The target is a hemerythrin domain-containing protein from a Nitrospinota bacterium, possibly a single domain of it: MKRSQELIRFSREHHPALVLARRVKLNAPGGGVFKRLAGEFPAKWKKEIAPHFAEEERSILPRLVAAGATELAERLQRDHAELRRLSTQAMGGDAAALKEFGKLIYDHIRFEERVLFPYYEKLTGLF

The starting antibody Fv, with its heavy chain (HC) and light chain (LC) each numbered sequentially: VH: EVQLVQSGAEVKKPGESLKISCKGSGYTLTDRPIHWVRQAPGQRLEWMGSIDPEDGETAYNQKFKDRFVFSLDTSVSTAYLQISSLKAEDTAVYYCARDSHDKKVYWGQGTTVTVSS VL: DIQMTQSPSSVSASVGDRVTITCSASQGIAFHLNWYQQKPGKAPKLLIYHVDNLQSGVPSRFSGSGSGTDFTLTISSLQPEDFATYYCQYLLNGIATFGGGTKLEIK

In silico complex, binder last:
């Protein structure tokens, strides 16, 4: 599927987050791999994931709101808010929160790739 | 390089039919709709409608629903506008256009149609 | 259903002048407003998309502004090559409506 450069960039940024989600899914919270993931998570959140959410909220969200795409705008905001809440808990050492973060970010990325981005491409077309 | 090249000017009599072609190059015709726009002499641009090359779906401006037919031949990257039962008021320049994912819009050079008795 | 009203219908100005063309929509259209330039015998050329985004290759003397129902195209210092007709265009979900046009004549 061909997309604008803006959305291609967002889609490329989704790949590392999907890798994180899979690794969190496949490893038990008490295990060594999971503990290493938990140790790496704060940097991944701060340097990659949080800026990605902020940029989507800056560039995509206002156009959804202006177009009256209320359900999509609300889903984007709700998912981001919950993922931020879970990230805070995970960085505080809550293994269950990191597990839930992995589950939610996978579902959120699927929503963006399958529903939000196709809609946004049509919304911002020039003919 | 993306380019839309339209068929040449036509002089017709009322009641006749014509078919304007719009051939794309430098890309496949399969990823963005082709739009048709009319401009009568001295008048504003009028959007006539579109056809989506992925599924052949059309959308028509209500003004142009009855005598105007859009079609595609994706094997030769060409869109068509067919006008039947020509009237003097169909005298105009007809444009095809499409956008791109990189925020560009491509226009054909226009096809001048003159309908006179 | 949305009507686009441009004003003035024509304007005559000198090289170096600041020229302003306005476009009003019958209802709010958010960011769905583009500006085109058309010279006689030529296809339209996109100048500005989504209110205020200058198309690649368009001189910086062109700018767009506005919100809601009222939008403006400005040429900050008119050049001889700017003689043309200018159209605003509303576009949503692949359905377009053009304004009536503004003919810019150079004195």
């Amino acid at each position: 599927m061909k997309r604008s450069q803006e959305l291609i960039r967002f889609s490329r940024e989704h790949h590392p987050a999907l890798v994180l989600a899979r690794r969190v899914k496949l490893n038990a919270p008490g295990g060594g791999v999971f503990k290493r993931l938990a140790g790496e998570f704060p940097a991944k959140w701060k340097k990659e994931i949080a800026p990605h959410f902020a940029e989507e909220e800056r560039s995509i969200l206002p156009r959804l709101v202006a177009a009256g795409a209320t359900e999509l705008a609300e889903r984007l905001q709700r998912d981001h808010a919950e993922l931020r809440r879970l990230s805070t808990q995970a960085m505080g050492g809550d293994a269950a929160a990191l597990k839930e973060f992995g589950k939610l970010i996978y579902d959120h990325i699927r929503f963006e790739e399958r529903v939000l981005f196709p809609y946004y491409e049509k919304l911002t077309g020039l003919f | 390089e993306v380019q839309l090249v339209q068929s040449g000017a036509e002089v017709k009599k009322p009641g006749e039919s014509l078919k304007i072609s719009c051939k794309g190059s430098g890309y496949t015709l399969t990823d963005r709709p082709i739009h048709w726009v009319r401009q009568a002499p001295g008048q504003r641009l009028e959007w006539m409608g579109s056809i989506d090359p992925e599924d052949g779906e059309t959308a028509y401006n209500q003004k142009f629903k009855d005598r105007f037919v859009f079609s595609l031949d994706t094997s030769v990257s060409t869109a068509y506008l067919q006008i039947s039962s020509l009237k003097a008021e169909d005298t105009a320049v007809y444009y095809c256009a499409r956008d791109s994912h990189d925020k560009k819009v491509y226009w054909g050079q226009g096809t001048t149609v003159t309908v006179s008795s | 259903d949305i009507q686009m009203t441009q004003s003035p219908s024509s304007v005559s100005a000198s090289v170096g002048d600041r020229v302003t063309i306005t476009c009003s929509a019958s209802q709010g259209i958010a960011f769905h407003l583009n500006w085109y330039q058309q010279k006689p015998g030529k296809a339209p050329k996109l100048l500005i998309y989504h209110v205020d985004n200058l198309q690649s290759g368009v001189p910086s003397r062109f700018s767009g502004s506005g919100s809601g129902t009222d939008f403006t195209l400005t040429i900050s210092s008119l050049q001889p090559e700017d003689f043309a007709t200018y159209y605003c265009q509303y576009l949503l979900n692949g359905i377009a409506t053009f304004g009536g046009g503004t003919k810019l004549e150079i004195k």

No binding measurements enter into this; every structure and every outcome is a prediction.

Round one changes LC phenylalanine 31 to leucine and LC tyrosine 49 to asparagine, and scores below the starting design. LC Phe31 lies against the target's Arg63, Leu123 and Thr124, and LC Tyr49 against its Leu126. Both aromatic rings give way to smaller side chains, which may cover too little of that surface, but the variant has no reliable pose to inspect.

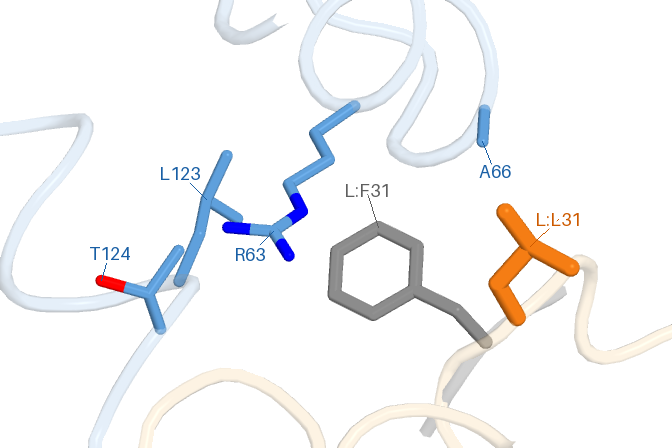
LC phenylalanine 31 to leucine near target Arg63, Ala66, Leu123 and Thr124, with the old side chain gray, the new one orange and the target blue. Only one of the repeated predictions is pictured each time, with dashes for its possible hydrogen bonds; the text goes by what most predictions agree on, which may be fewer bonds.

Round two takes HC histidine 35 to phenylalanine and LC histidine 32 to tyrosine. The pair is inferior by the score. HC His35 meets the target's C-terminal Phe127, and LC His32 meets its Leu123. Larger rings might crowd either spot, though the model cannot place this variant with confidence.

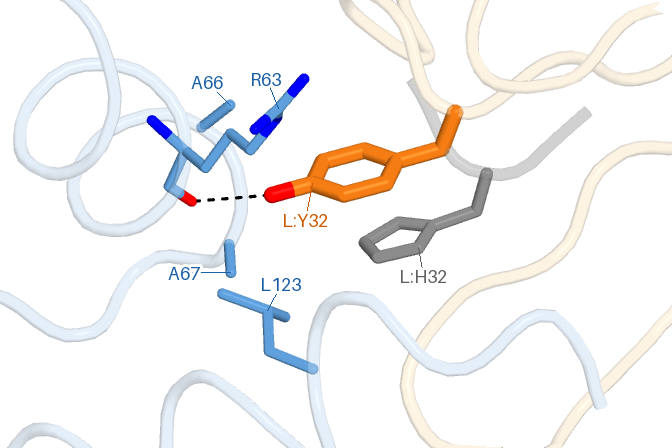
LC histidine 32 to tyrosine, with target Arg63, Ala66, Ala67 and Leu123.

Next come HC aspartate 99 to serine, LC phenylalanine 31 to valine and LC leucine 92 to proline, which together score below the start. HC Asp99 hydrogen-bonds to the target backbone at Leu126 and Phe127, while LC Leu92 only grazes target Leu123. Valine offers less surface than the ring at LC 31, and proline constrains the loop. With the pose uncertain, we cannot say which matters.

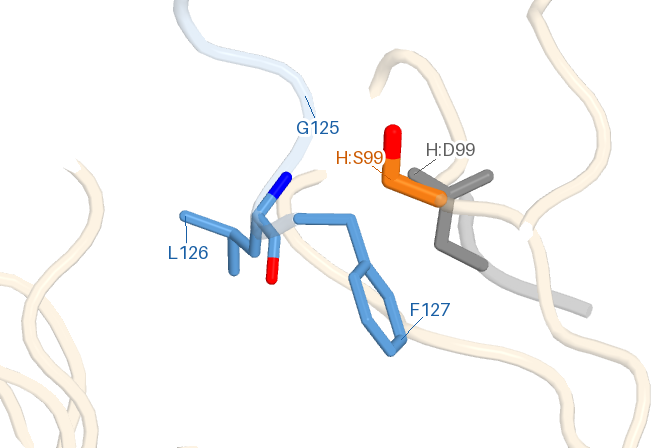
HC aspartate 99 to serine, beside target Gly125, Leu126 and Phe127.

In round four, HC arginine 98 to aspartate and HC lysine 104 to tyrosine yield an inferior score. The original residues, both in CDR-H3, just brush the target's Phe127 and Leu126, respectively. Such faint contacts explain little, and no dependable pose emerges; perhaps the charge changes disturb the loop itself.

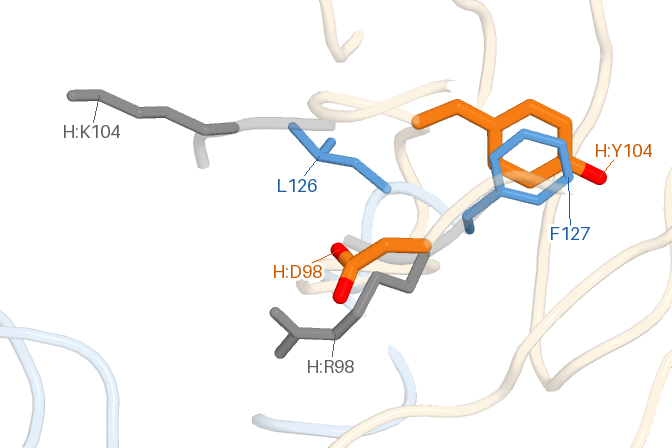
HC arginine 98 to aspartate and lysine 104 to tyrosine, overlaid on the earlier pose with target Leu126 and Phe127.

Round five pairs HC arginine 32 to serine with HC aspartate 99 to tyrosine, and the start again scores above the variant. HC Arg32 is at the fringe of the target's Glu121 and Gly125. Tyrosine puts a bulky ring where HC Asp99 bonds to the target's tail, so crowding is plausible, although the placement is too doubtful to show it.

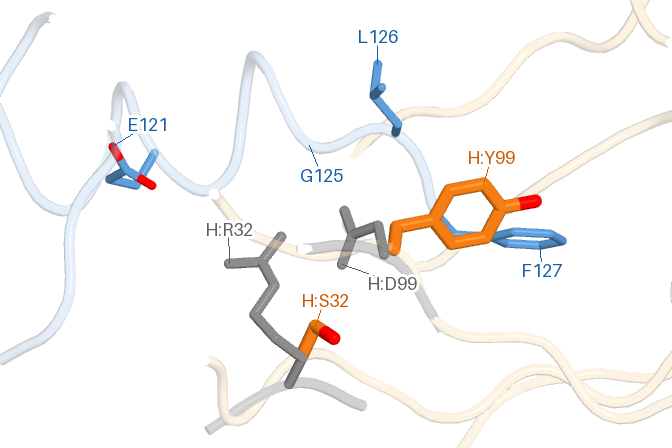
HC aspartate 99 to tyrosine and arginine 32 to serine, overlaid on the earlier pose with target Glu121, Gly125, Leu126 and Phe127.

Round six combines HC aspartate 31 to serine, HC aspartate 99 to alanine and LC phenylalanine 31 to tyrosine. It scores below the start. HC Asp31 hardly reaches the target's Lys2, alanine cannot make the side-chain hydrogen bonds of HC Asp99, and tyrosine adds a hydroxyl to the ring facing target Leu123. The new contacts remain unresolved.

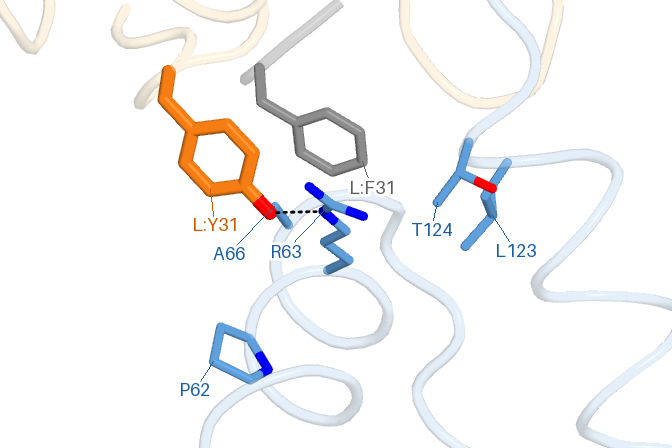
LC phenylalanine 31 to tyrosine, among target Pro62, Arg63, Ala66, Leu123 and Thr124.

With HC histidine 35 to valine, LC phenylalanine 31 to tryptophan and LC tyrosine 49 to valine, round seven is inferior by the score. The side chains meeting target Phe127 and Leu126 shrink, while the one meeting Leu123 grows. That could spoil the fit in several places, and no trustworthy pose is found.

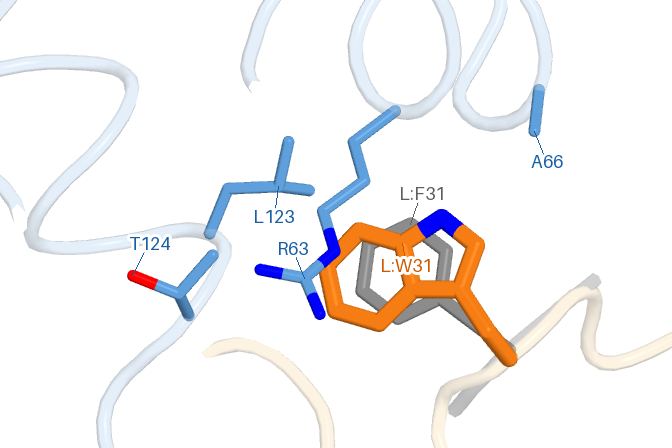
LC phenylalanine 31 to tryptophan, with target Arg63, Ala66, Leu123 and Thr124.

Round eight makes a single mutation, LC histidine 32 to leucine. It scores above the start and becomes the running best. Old and new side chains both rest on the target's Leu123, so the likely gain is chemical: a nonpolar leucine suits a leucine partner better than a polar imidazole does. The tyrosine tried here earlier is bulkier and partly polar, though it came with another mutation.

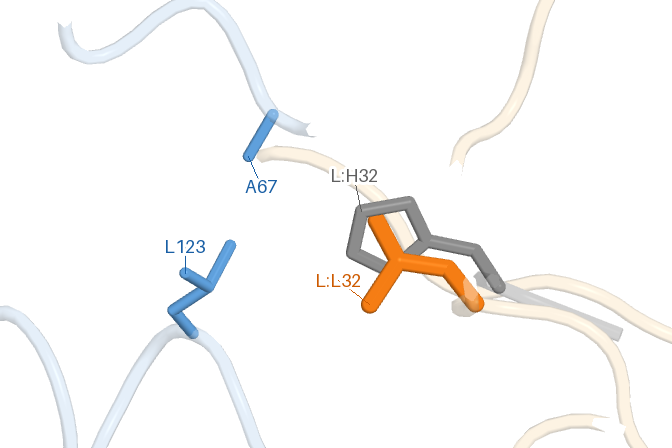
LC histidine 32 to leucine, next to target Ala67 and Leu123.

Building on that, round nine changes HC histidine 35 to tyrosine and LC histidine 50 to glutamate, and scores far below the running best. In the running best, HC His35 hydrogen-bonds to the target backbone at Phe127, and LC His50 does so at Thr124 while also touching Leu126. Tyrosine may be too large, and glutamate brings a charge beside a nonpolar side chain. These are guesses, since the variant's position is unsettled.

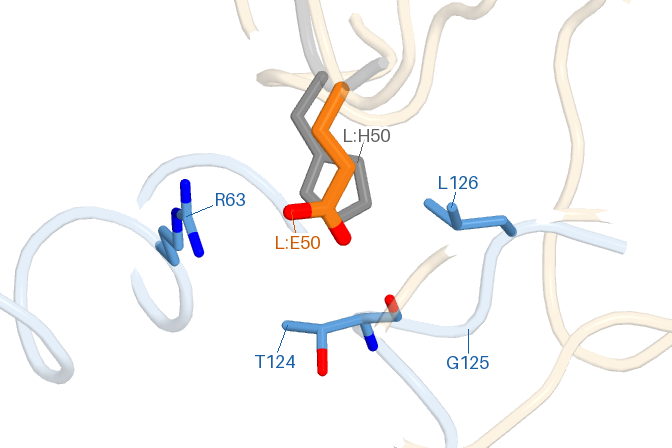
LC histidine 50 to glutamate, overlaid on the earlier pose with target Arg63, Thr124, Gly125 and Leu126.

Round ten changes CDR-H3: HC aspartate 99 to glycine, HC histidine 101 to asparagine and HC lysine 103 to asparagine. The result is superior by the score, and all three are carried forward. Gly99 gives up the aspartate's hydrogen bonds to the target's tail, and Asn103 drops the lysine's bonds to target Thr124 but stays against Leu126. At HC 101, the histidine's bonds to target Lys2 and Glu121 are replaced by one to the Arg3 backbone and a backbone-to-backbone bond with Gln5.

Elsewhere, HC Arg32 now reaches the target's Met1 and bonds to its Lys2 backbone, and HC Trp47 meets its Phe127. Smaller side chains seem to let the loop settle along the target's N-terminus, but no one mutation can take the credit.

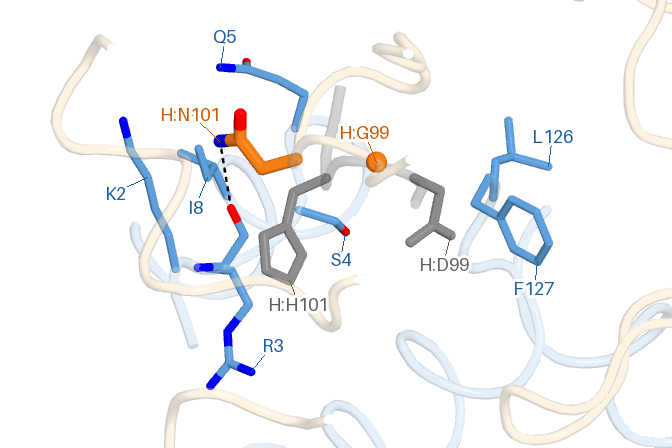
HC histidine 101 to asparagine and aspartate 99 to glycine, with target Lys2 to Gln5, Ile8, Leu126 and Phe127.

In round eleven, LC leucine 92 to glycine and LC asparagine 93 to lysine score above the running best, so both are kept. The old residues skim the target's Leu123 and Lys122, respectively, and the new ones make no lasting contact. HC Ala97 also loses touch with target Phe127. The contacts do not explain this gain; a change in the shape of CDR-L3 is one possibility.

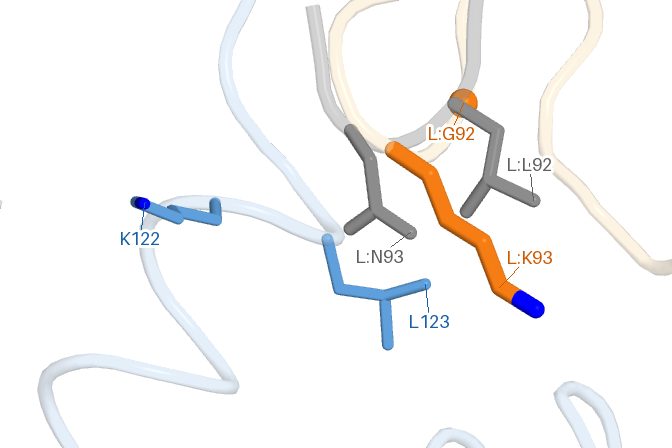
LC asparagine 93 to lysine and leucine 92 to glycine, near target Lys122 and Leu123.

Round twelve, LC glycine 94 to aspartate, is inferior by the score. Neither residue holds a contact with the target, so the effect is presumably indirect, perhaps through lost backbone freedom. HC Ala97 and LC Gln89 gain contact with target Phe127, and HC Asn101 shifts its bond from the target's Arg3 to Lys2. Meanwhile HC Arg32 loses its bond to Lys2, and HC Asp102 leaves target Gln5.

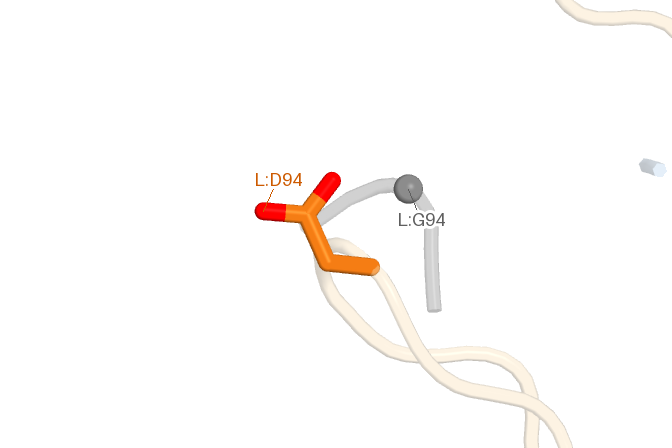
LC glycine 94 to aspartate, with no target residue close enough to draw.

Round thirteen changes LC tyrosine 49 to arginine and scores far below the running best. Arginine still touches the target's Leu126 and adds a hydrogen bond to its Thr124 backbone, while HC Arg32 gains a salt bridge with target Glu121. Yet HC Asn101 loses target Arg3, HC Asp102 loses Gln5, and HC Asn103 loses Leu126. The tyrosine ring probably gives Leu126 a broad, neutral surface, which the earlier asparagine and valine would also lack.

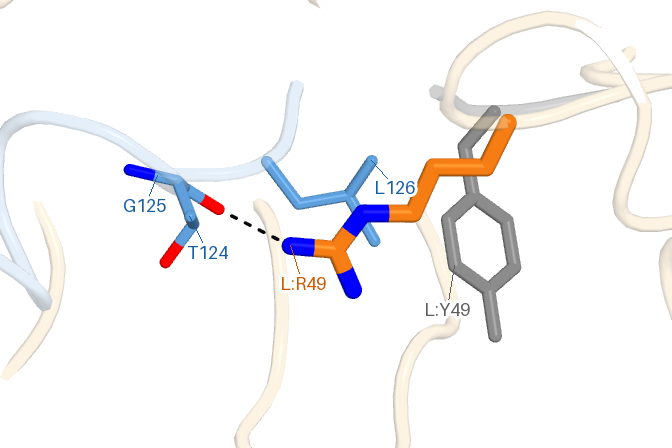
LC tyrosine 49 to arginine, beside target Thr124, Gly125 and Leu126.

Next are LC phenylalanine 31 to leucine, LC leucine 91 to valine and LC alanine 96 to valine, a combination that is far inferior by the score. Besides the ring that meets target Leu123, this alters LC Leu91, against the target's Leu126 and Phe127, and LC Ala96, against Phe127. Everything stays hydrophobic, yet no convincing pose appears, which suggests that shape matters as well.

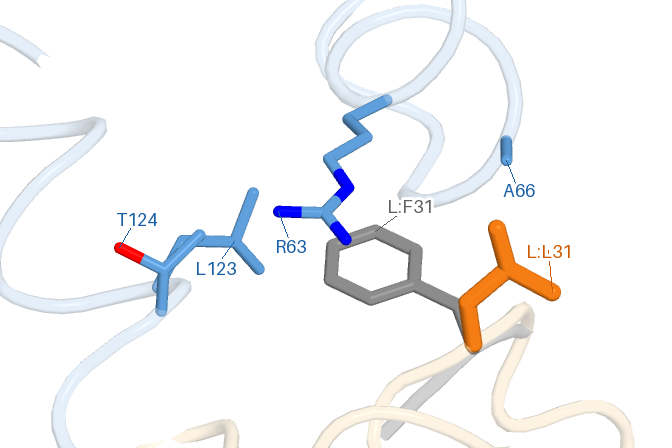
LC phenylalanine 31 to leucine, overlaid on the earlier pose with target Arg63, Ala66, Leu123 and Thr124.

Round fifteen brings HC threonine 30 to asparagine and HC glycine 99 to tyrosine, and lands far below the running best in score. HC 30 has no stable target contact either way. Tyr99 presses against the target's Gly125 and Leu126, and HC Arg32 pairs with its Glu121, but HC Asn101 and Asp102 lose their hold on Arg3 and Gln5. The added bulk may push CDR-H3 out of position.

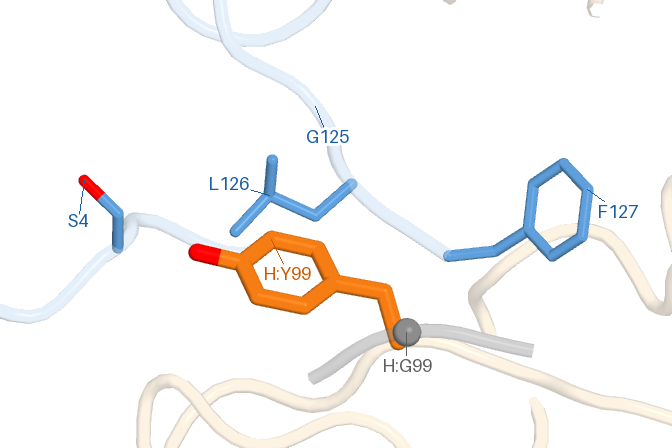
HC glycine 99 to tyrosine, with target Ser4, Gly125, Leu126 and Phe127.

HC asparagine 103 to valine, in round sixteen, scores about level with the running best and is not kept. Both side chains lie against the target's Leu126. At its Phe127, contact with HC Ala97 returns and a hydrogen bond from LC Gln89 disappears. HC 103 seems to accept a small side chain, polar or not.

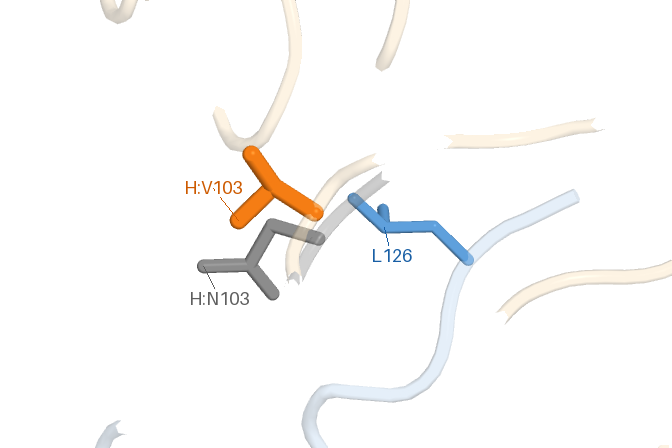
HC asparagine 103 to valine, next to target Leu126.

Round seventeen combines HC arginine 32 to tyrosine, HC asparagine 103 to lysine and LC phenylalanine 31 to tryptophan, and scores below the running best. LC Trp31 and HC Lys103 keep their predecessors' partners, but HC Tyr32 only grazes target Lys2, where arginine bonded to the backbone. HC Ser100 gains a backbone bond with target Leu126 and HC Asn101 reaches Met1, while the CDR-H3 contacts with Arg3 and Gln5 vanish. That loss may be the cost, though we cannot assign it to one mutation.

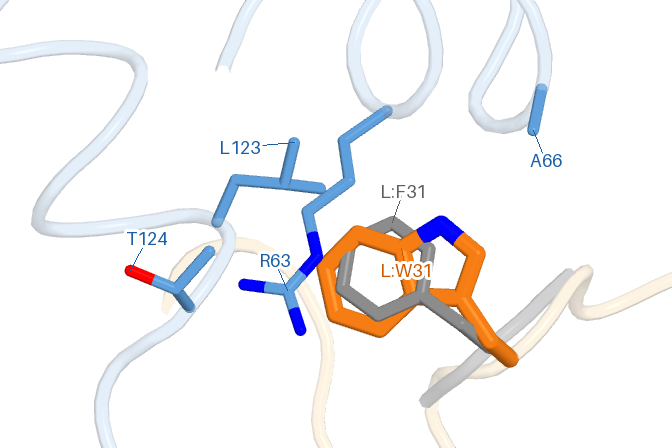
LC phenylalanine 31 to tryptophan, facing target Arg63, Ala66, Leu123 and Thr124.

The best design overall comes from round eleven, carrying HC Gly99, Asn101 and Asn103 with LC Leu32, Gly92 and Lys93. It scores far above the start, and its predicted interface is moderately confident.

Its sequence is: VH: EVQLVQSGAEVKKPGESLKISCKGSGYTLTDRPIHWVRQAPGQRLEWMGSIDPEDGETAYNQKFKDRFVFSLDTSVSTAYLQISSLKAEDTAVYYCARGSNDNKVYWGQGTTVTVSS VL: DIQMTQSPSSVSASVGDRVTITCSASQGIAFLLNWYQQKPGKAPKLLIYHVDNLQSGVPSRFSGSGSGTDFTLTISSLQPEDFATYYCQYLGKGIATFGGGTKLEIK

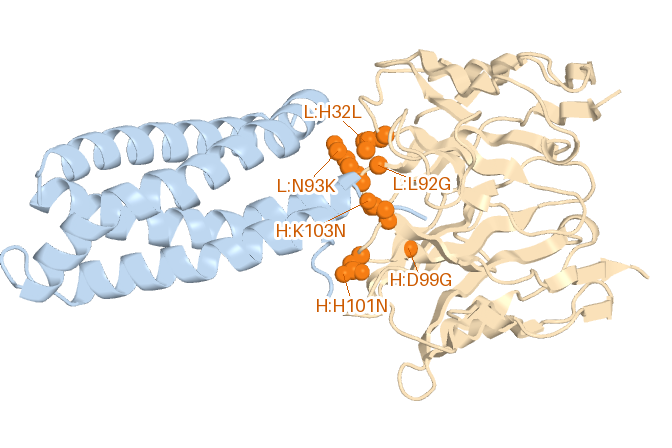
The final complex, with the target pale blue, the binder pale orange and the side chains that differ from the start as orange spheres.

So what does this target want? The predictions favor enclosing its C-terminal tail between the two chains, in largely aromatic and aliphatic surroundings. Target Phe127 sits among HC His35, Val37, Trp47, Val105 and Trp107 and LC Leu91, Ala96 and Phe98, with LC Tyr36 and Gln89 bonding to its backbone. Target Leu126 is covered by LC Tyr49, His50 and Leu91, by HC Val105 and by a small residue at HC 103. On the target's helices, the favored arrangement is leucine at LC 32 against Leu123, phenylalanine at LC 31 across Arg63, Leu123 and Thr124, and LC Ala30 against Ala66.

At the target's N-terminus, the predictions favor polar partners for the backbone: HC Arg32 for Lys2 and HC Asn101 for Arg3 and Gln5, with HC Asp102 resting on Gln5. They disfavor arginine at LC 49 and aspartate at LC 94. On the weaker evidence of combined mutations, they also disfavor bulk at HC 99 and replacing HC His35, LC Phe31 or LC His50. A new hydrogen bond or salt bridge does not appear to make up for losing the CDR-H3 hold on the target's N-terminus.